Student: The target is a GIY-YIG domain-containing protein from the Patescibacteria group, with this sequence: MYYVYIIKLSNNLLYTGRSDNLTRRMLEHNRGKVKATKNYRPIKLIYYEAFCVKLDTIRREKYLKTTQGKRMIKLMLKESIK

The starting antibody Fv, numbered sequentially along each chain, is: VH: DVQLQESGPSLVKPSQTLSLTCSVTGDSVRFNFWSWIRKFPGNRLEYMGYVYLGGRTKYNPSLKSRISITRDTSKNQYYLDLNSVTTEDTATYYCANLLLDYWGQGTLVTVSA VL: DIVLTQSPATLSVTPGNSVSLSCRASQSVEDYLHWYQQKSHESPRLLIKFANERASGIPSRFSGSGSGTDFTLSINSVETEDFGMYFCQQLNLEPWTFGGGTKLEIK

Predicted starting complex, target first:
């Protein structure tokens, strides 16, 4: 399985990523191995989607990083981001 | 600061189900990863498993179908159920977060006839 | 399952002296290794995360080193509050496993 995930950073902004191992990836974020999130630890996993095919995961991540995708995330995850 | 506290019976009879509760304050059980660990007599520690987002779980294969970890996000609690216990399940049970930097105080459960 | 072998099983030390505790993995755990202290009637306390990073609030006399299969916890100038059990844990391959522990005692 391949995952697209959304984490909440310590500055309350969101980060979208993808992984084939969510637990390992969360460990990497929290230990400071990911440059984009290193300075905003601890992080909190608030959402993920699972795909059988990696290419679908790549397409989904790209969409969620667009202005439209970010707007959808704020509506979809309204309670999760509080 | 995150705080965890175990609760449940201290004595369970063989073949019954061991059921424990972890109450969490300072963080939400809805997010992140929430673990159960046990310490046997003789100081052997075993990582039992965890629950995370959406109620998904991963369990130590040594516990197979005997273990269930669940949560109640409205009460901010998560639970351990261990079926068909024997005297070998006598241990101190801990709840903890993923990074294991926050632990409950532990609760001794004795399995005895 | 990855087996973690801790040695020695018991280590007797006079306060003020320095000690090293060993943890050996049956296969590589990279640097995904934590160290814990557990005193009698207390919960485990995280000392070192990811082989060499001190956890918050841990005194500088505690340090960790190693990678792959061989890891060391060093305690410089042991204090009386340091006596107790020490465990290593790997988080590289599930199921995550603990070592059998080293008892640090006064002598």
């Amino acid at each position: 399985m391949y995952y697209v995930y959304i984490i909440k950073l310590s500055n309350n902004l969101l980060y979208t990523g993808r992984s084939d191992n969510l637990t390992r990836r969360m460990l990497e974020h929290n230990r400071g191995k990911v440059k984009a999130t290193k300075n905003y630890r601890p992080i909190k996993l608030i959402y993920y989607e699972a795909f059988c095919v990696k290419l679908d995961t790549i397409r989904r991540e790209k969409y969620l990083k667009t202005t439209q995708g970010k707007r959808m995330i704020k509506l979809m995850l309204k309670e999760s981001i509080k | 600061d995150v705080q965890l506290q175990e609760s449940g019976p201290s004595l369970v009879k063989p073949s019954q189900t061991l059921s424990l509760t972890c109450s969490v304050t300072g963080d939400s059980v809805r997010f992140n990863f929430w673990s159960w660990i046990r310490k046997f007599p003789g100081n052997r520690l075993e990582y039992m498993g965890y629950v995370y987002l959406g109620g998904r779980t991963k369990y130590n294969p040594s516990l197979k179908s005997r273990i269930s970890i669940t949560r109640d996000t409205s009460k901010n609690q998560y639970y351990l159920d261990l079926n068909s216990v024997t005297t070998e399940d006598t241990a101190t049970y801990y709840c903890a977060n993923l990074l294991l930097d926050y632990w409950g105080q532990g609760t001794l459960v004795t399995v005895s006839a | 399952d990855i087996v973690l072998t801790q040695s020695p099983a018991t280590l007797s030390v006079t306060p003020g002296n320095s000690v090293s505790l060993s943890c050996r993995a049956s296969q590589s755990v990279e640097d995904y290794l934590h160290w814990y202290q557990q005193k009698s009637h207390e919960s485990p306390r995280l000392l070192i995360k990811f082989a060499n990073e001190r956890a918050s609030g841990i005194p500088s006399r505690f340090s960790g080193s190693g990678s792959g299969t061989d890891f060391t916890l060093s305690i410089n100038s042991v204090e009386t509050e340091d006596f107790g059990m020490y465990f290593c844990q790997q988080l590289n391959l599930e199921p995550w496993t603990f070592g059998g522990g080293t008892k640090l005692e006064i002598k």

Tutor: All structures and outcomes here are computed predictions, not measurements.

Student: What does light-chain F50->N do, in CDR-L2?

Tutor: The starting design has no reliable pose, so F50 has no contacts to go by. The mutant ranks worse and is dropped. Its pose is also uncertain, leaving no structural explanation.

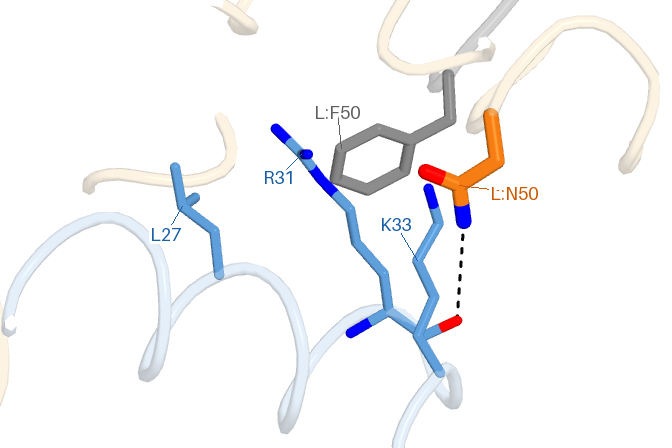
Light-chain F50->N near target L27, R31 and K33, with the old side chain gray, the new one orange and target residues blue. Only one of the repeated predictions is pictured each time, with dashes for its possible hydrogen bonds; the text counts only contacts that most of the models share.

Student: What about light-chain H34->Q, in CDR-L1?

Tutor: The contacts of H34 are equally uncertain. Predicted binding is improved, making this the best design so far. The antibody now settles into a pose, though Q34 makes no consistent target contact, so its effect may be indirect.

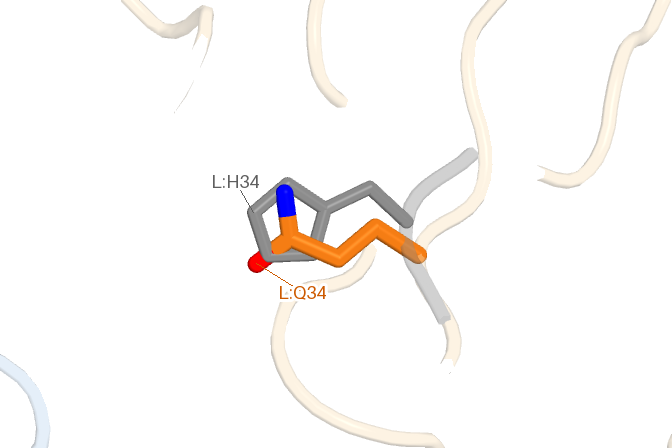
Light-chain H34->Q, with no target residue close enough to be drawn.

Student: Keeping Q34, suppose we add heavy-chain G54->D + light-chain F50->N + light-chain N52->S.

Tutor: F50 lies against target R31, while G54 in CDR-H2 and N52 in CDR-L2 have no stable contacts. The design ranks worse and is discarded. The pose becomes uncertain again, and the blame cannot be divided among the three mutations.

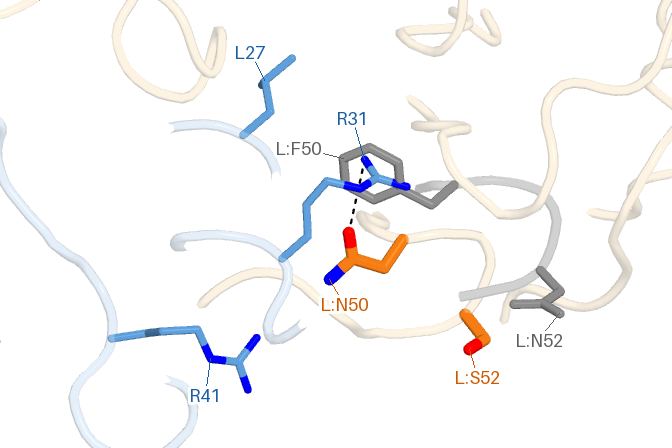
Light-chain F50->N + N52->S near target L27, R31 and R41.

Student: And light-chain F50->N alone, on the Q34 design?

Tutor: That removes the aromatic ring resting on target R31. Predicted binding is reduced, so F50 stays. No reliable pose remains, suggesting that in this background the ring helps position the antibody on the arginine.

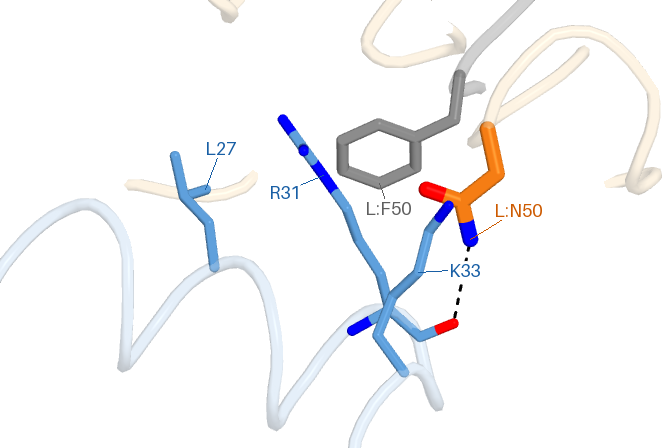
Light-chain F50->N near target L27, R31 and K33.

Student: How does light-chain Y32->R + F50->N fare?

Tutor: Y32, in CDR-L1, packs against R24 and L27 on a target helix, and F50 against R31. The pair ranks better and is carried forward. R32 forms a salt bridge with target E28 and leans on R31, despite the nearby positive charges of R24 and R31. N50 hydrogen-bonds to target R31, including its backbone, and lies against R31 and K33. Light-chain E30 loses its salt bridge to target R24. Since N50 alone ranks worse, the new salt bridge may hold the loops where asparagine becomes useful, but we have no design with Y32->R alone.

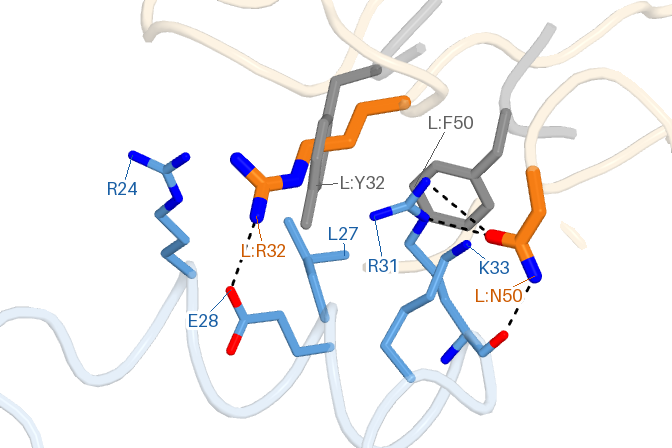
Light-chain Y32->R + F50->N with target R24, L27, E28, R31 and K33.

Student: What happens with heavy-chain N32->Y + L53->W?

Tutor: Both face a target strand. N32, in CDR-H1, touches K44 and hydrogen-bonds to the L45 backbone, while L53, in CDR-H2, covers L45 through Y48. Predicted binding is sharply reduced, and neither mutation is kept. The design has no dependable pose. The large rings may crowd the strand, though either one could be responsible.

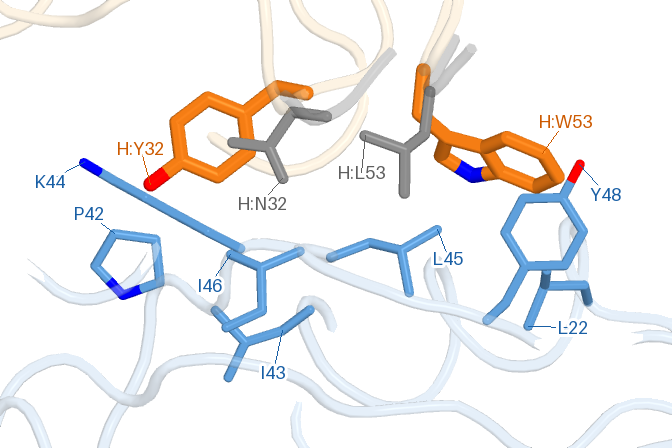
Heavy-chain N32->Y + L53->W beside target K44, L45, I46 and Y48.

Student: Consider heavy-chain L100->T, in CDR-H3.

Tutor: L100 has no lasting contact with the target. This design ranks better and becomes the best so far. T100 only grazes target N30 and P42, but its neighbors engage: heavy-chain L99 gains packing on target M26 and a backbone hydrogen bond to R31, and heavy-chain D101 forms a salt bridge with R31. The smaller side chain may let the loop sit more closely on the helix, even though heavy-chain N32 lets go of the strand and L98 of target T23.

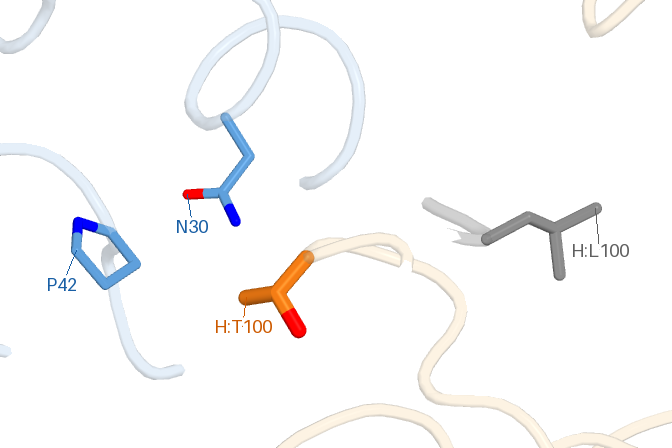
Heavy-chain L100->T near target N30 and P42, with the old binder laid onto the new pose.

Student: With T100 in place, what does heavy-chain L53->D do?

Tutor: L53 still spans target L45, I46, Y47 and Y48. The mutant ranks far worse, so leucine stays. D53 touches only Y48, and the hydrogen bond from heavy-chain L99 to target R31 disappears. A short, charged side chain probably suits this largely hydrophobic stretch poorly, since it covers less and is costly to bury.

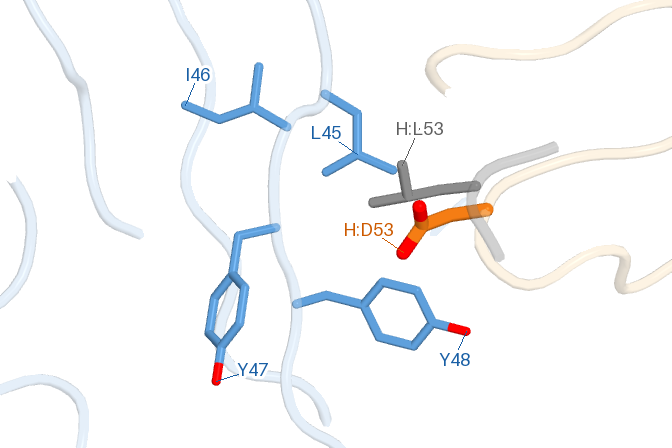
Heavy-chain L53->D against target L45, I46, Y47 and Y48.

Student: How about heavy-chain F31->Y + light-chain Q34->H?

Tutor: F31, in CDR-H1, rests on target K44, I46 and S80, and Q34 by now hydrogen-bonds to target R31. Predicted binding is reduced, and both mutations are dropped. Y31 keeps K44 and I46 but loses S80, and H34 makes no stable contact. Heavy-chain L99 and D101 also lose their bonds to target R31. Glutamine may support the network around that arginine, which fits its earlier advantage over histidine, but the tyrosine could contribute to the loss too.

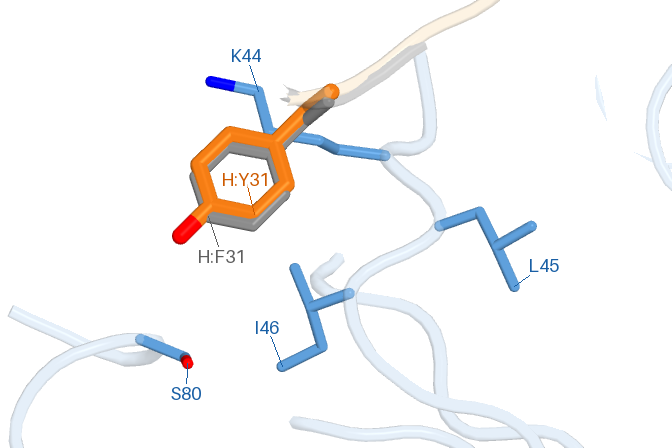
Heavy-chain F31->Y near target K44, L45, I46 and S80.

Student: What if heavy-chain R56, in CDR-H2, is changed by R56->G?

Tutor: R56 lies against target Y48 and hydrogen-bonds to it. The design ranks much worse and is set aside. G56 has no steady contact, and heavy-chain L99 loses its contacts with target N30 and R31, although heavy-chain N32 returns to the strand. Removing the side chain, or loosening the loop with glycine, seems to disturb the wider pose.

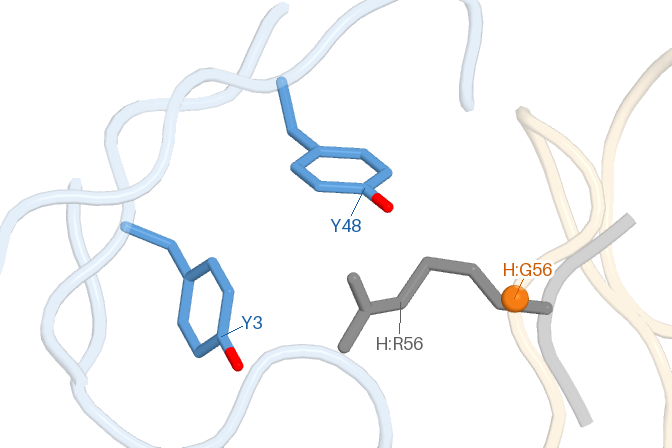
Heavy-chain R56->G near target Y3 and Y48.

Student: And heavy-chain R56->Y?

Tutor: This puts a ring where arginine both packs and hydrogen-bonds with target Y48. Predicted binding is reduced, so R56 stays. Y56 keeps the packing without the hydrogen bond, suggesting that packing alone is not enough.

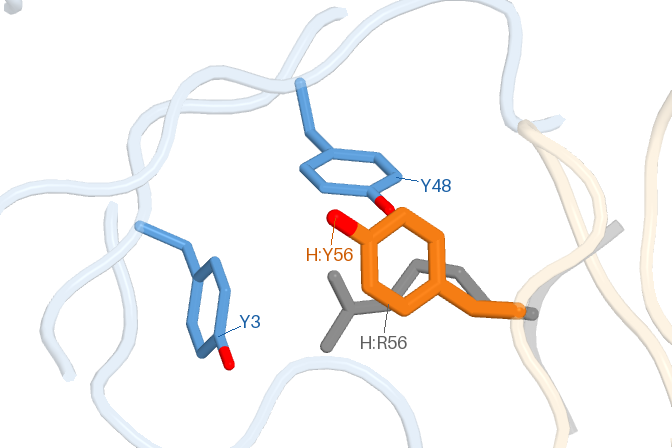
Heavy-chain R56->Y near target Y3 and Y48.

Student: What about heavy-chain R56->W?

Tutor: The same two contacts with target Y48 are at stake. Tryptophan ranks worse and is not kept. W56 hydrogen-bonds to Y48 without packing on it, and heavy-chain L99 loses its bond to target R31. A hydrogen bond to Y48 apparently cannot replace arginine either.

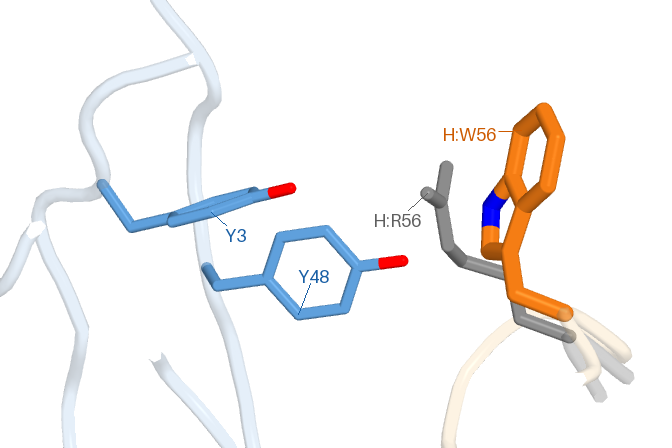
Heavy-chain R56->W near target Y3 and Y48.

Student: How does heavy-chain R56->K compare?

Tutor: Here another positive residue replaces the arginine on target Y48. Predicted binding is essentially unchanged, and the best design so far retains R56. K56 hardly reaches Y48, so those contacts do not explain the series. Lysine and arginine share a positive charge and a long, flexible chain, which glycine and the aromatics lack, and either feature may be what counts.

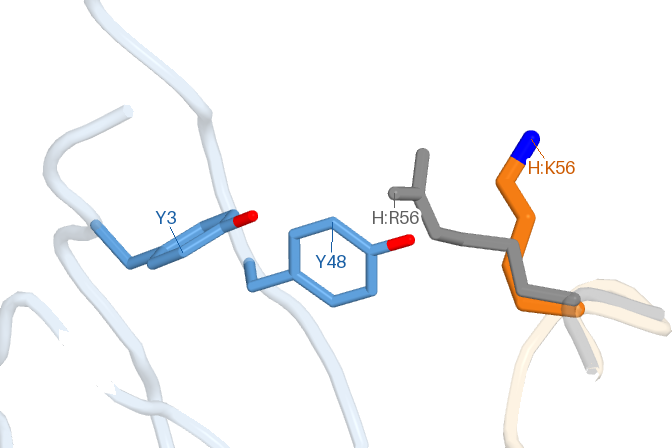
Heavy-chain R56->K near target Y3 and Y48.

Student: What does light-chain E53->D do, in CDR-L2?

Tutor: E53 only brushes target R31 and R41. The shorter acid ranks better and is carried forward. D53 just grazes R31, while the heavy-chain D101 salt bridge and light-chain N50 packing with that arginine are lost. The contacts do not account for the gain.

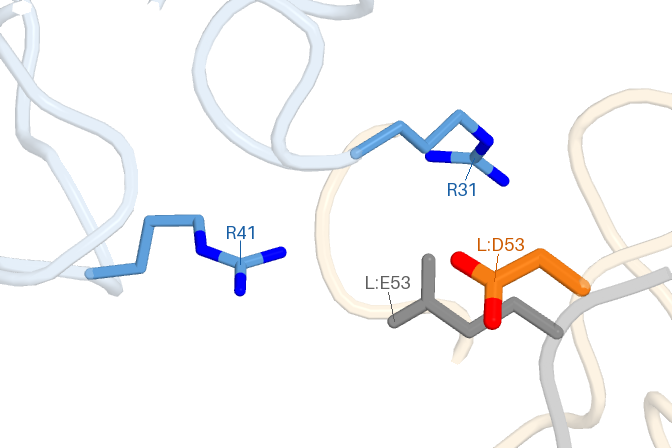
Light-chain E53->D near target R31 and R41.

Student: On the D53 design, what about heavy-chain L99->F?

Tutor: L99, in CDR-H3, sits against target M26, L27 and N30, and its backbone hydrogen-bonds to R31. Predicted binding is reduced, so L99 remains. F99 touches the same three residues but loses the hydrogen bond, and the contacts regained by heavy-chain N32 and L98 do not make up for the change. The bulkier ring may push the loop's backbone out of position.

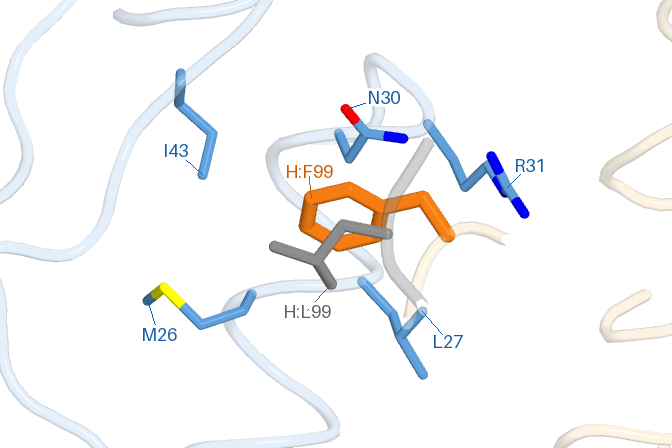
Heavy-chain L99->F with target M26, L27, N30, R31 and I43.

Student: And light-chain N52->S by itself?

Tutor: N52 has no consistent target contact. The design ranks about the same, and the mutation is not adopted. S52 has none either, so this position probably contributes little to the interface.

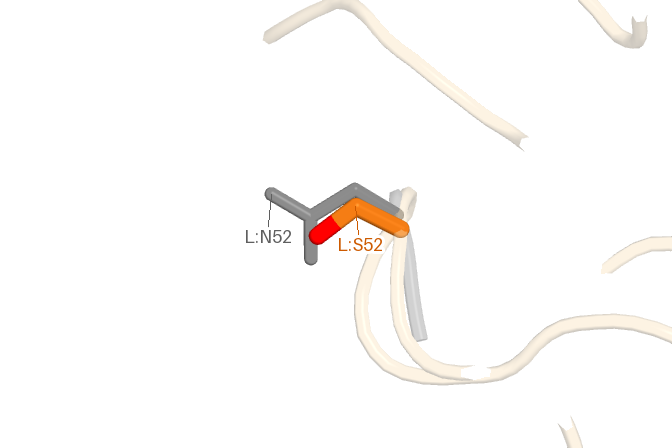
Light-chain N52->S, with no target residue close enough to be drawn.

Student: What happens with heavy-chain Y52->L + heavy-chain G54->D + light-chain L93->S?

Tutor: Y52, in CDR-H2, lightly touches target L22 and Y48, while G54 and the CDR-L3 residue L93 have no stable contacts. Predicted binding is improved, and all three are kept. D54 packs against target Y48 and hydrogen-bonds to it, L52 skims T23 and Y48, and S93 makes no steady contact. Heavy-chain N32 regains target K44 and hydrogen-bonds to the L45 backbone, also through its own backbone. Some contacts go, including heavy-chain L53 with target Y47. A firmer hold on the strand may explain the gain, but no single mutation can be credited.

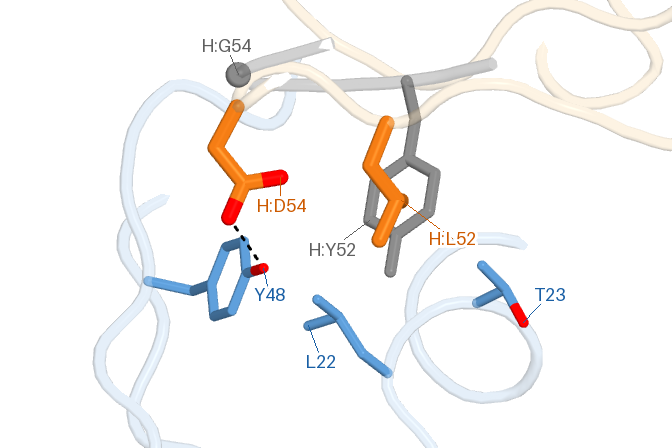
Heavy-chain Y52->L + G54->D near target L22, T23 and Y48.

Student: Which design is best overall?

Tutor: That one, which ranks far better than the start and has a confidently predicted interface. It carries heavy-chain Y52->L + G54->D + L100->T and light-chain Y32->R + H34->Q + F50->N + E53->D + L93->S. Its sequence is: VH: DVQLQESGPSLVKPSQTLSLTCSVTGDSVRFNFWSWIRKFPGNRLEYMGYVLLDGRTKYNPSLKSRISITRDTSKNQYYLDLNSVTTEDTATYYCANLLTDYWGQGTLVTVSA VL: DIVLTQSPATLSVTPGNSVSLSCRASQSVEDRLQWYQQKSHESPRLLIKNANDRASGIPSRFSGSGSGTDFTLSINSVETEDFGMYFCQQLNSEPWTFGGGTKLEIK

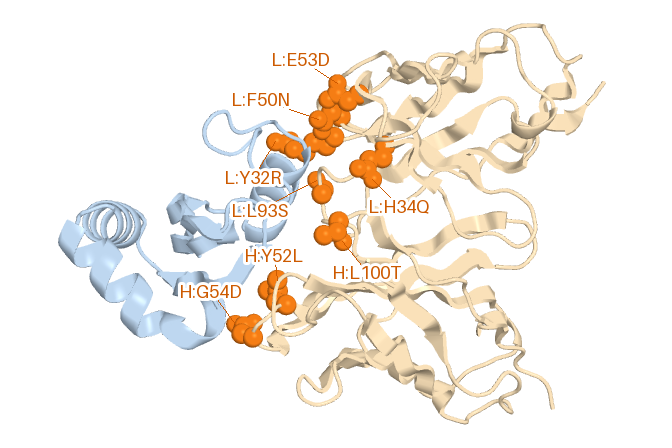
The whole final complex, with the target pale blue, the binder pale orange and side chains that differ from the start as orange spheres.

Student: So what does this target want from a binder?

Tutor: The predictions favor holding both the helix from T23 to R31 and the strand from K44 to Y48.

On the helix, hydrophobic side chains cover target T23, M26 and L27: heavy-chain F33, Y50 and L99, and light-chain L91 and W96. Target R31 takes polar partners, namely light-chain Q34 and N50, heavy-chain D101 and the backbone of heavy-chain L98. Salt bridges join light-chain R32 to target E28 and light-chain D31 to target K33.

On the strand, heavy-chain F31 and L53 supply hydrophobic packing, and N32 hydrogen-bonds to the target backbone. Heavy-chain D27 pairs with target K44, and D54 meets target Y48. The predictions also favor arginine or lysine at heavy-chain 56, although R56 has no steady contact in the final pose, and threonine over leucine at heavy-chain 100.

They disfavor aspartate at heavy-chain 53, large rings at heavy-chain 32 and 53 together, glycine or aromatics at heavy-chain 56, phenylalanine at heavy-chain 99, and light-chain N50 without R32 alongside it.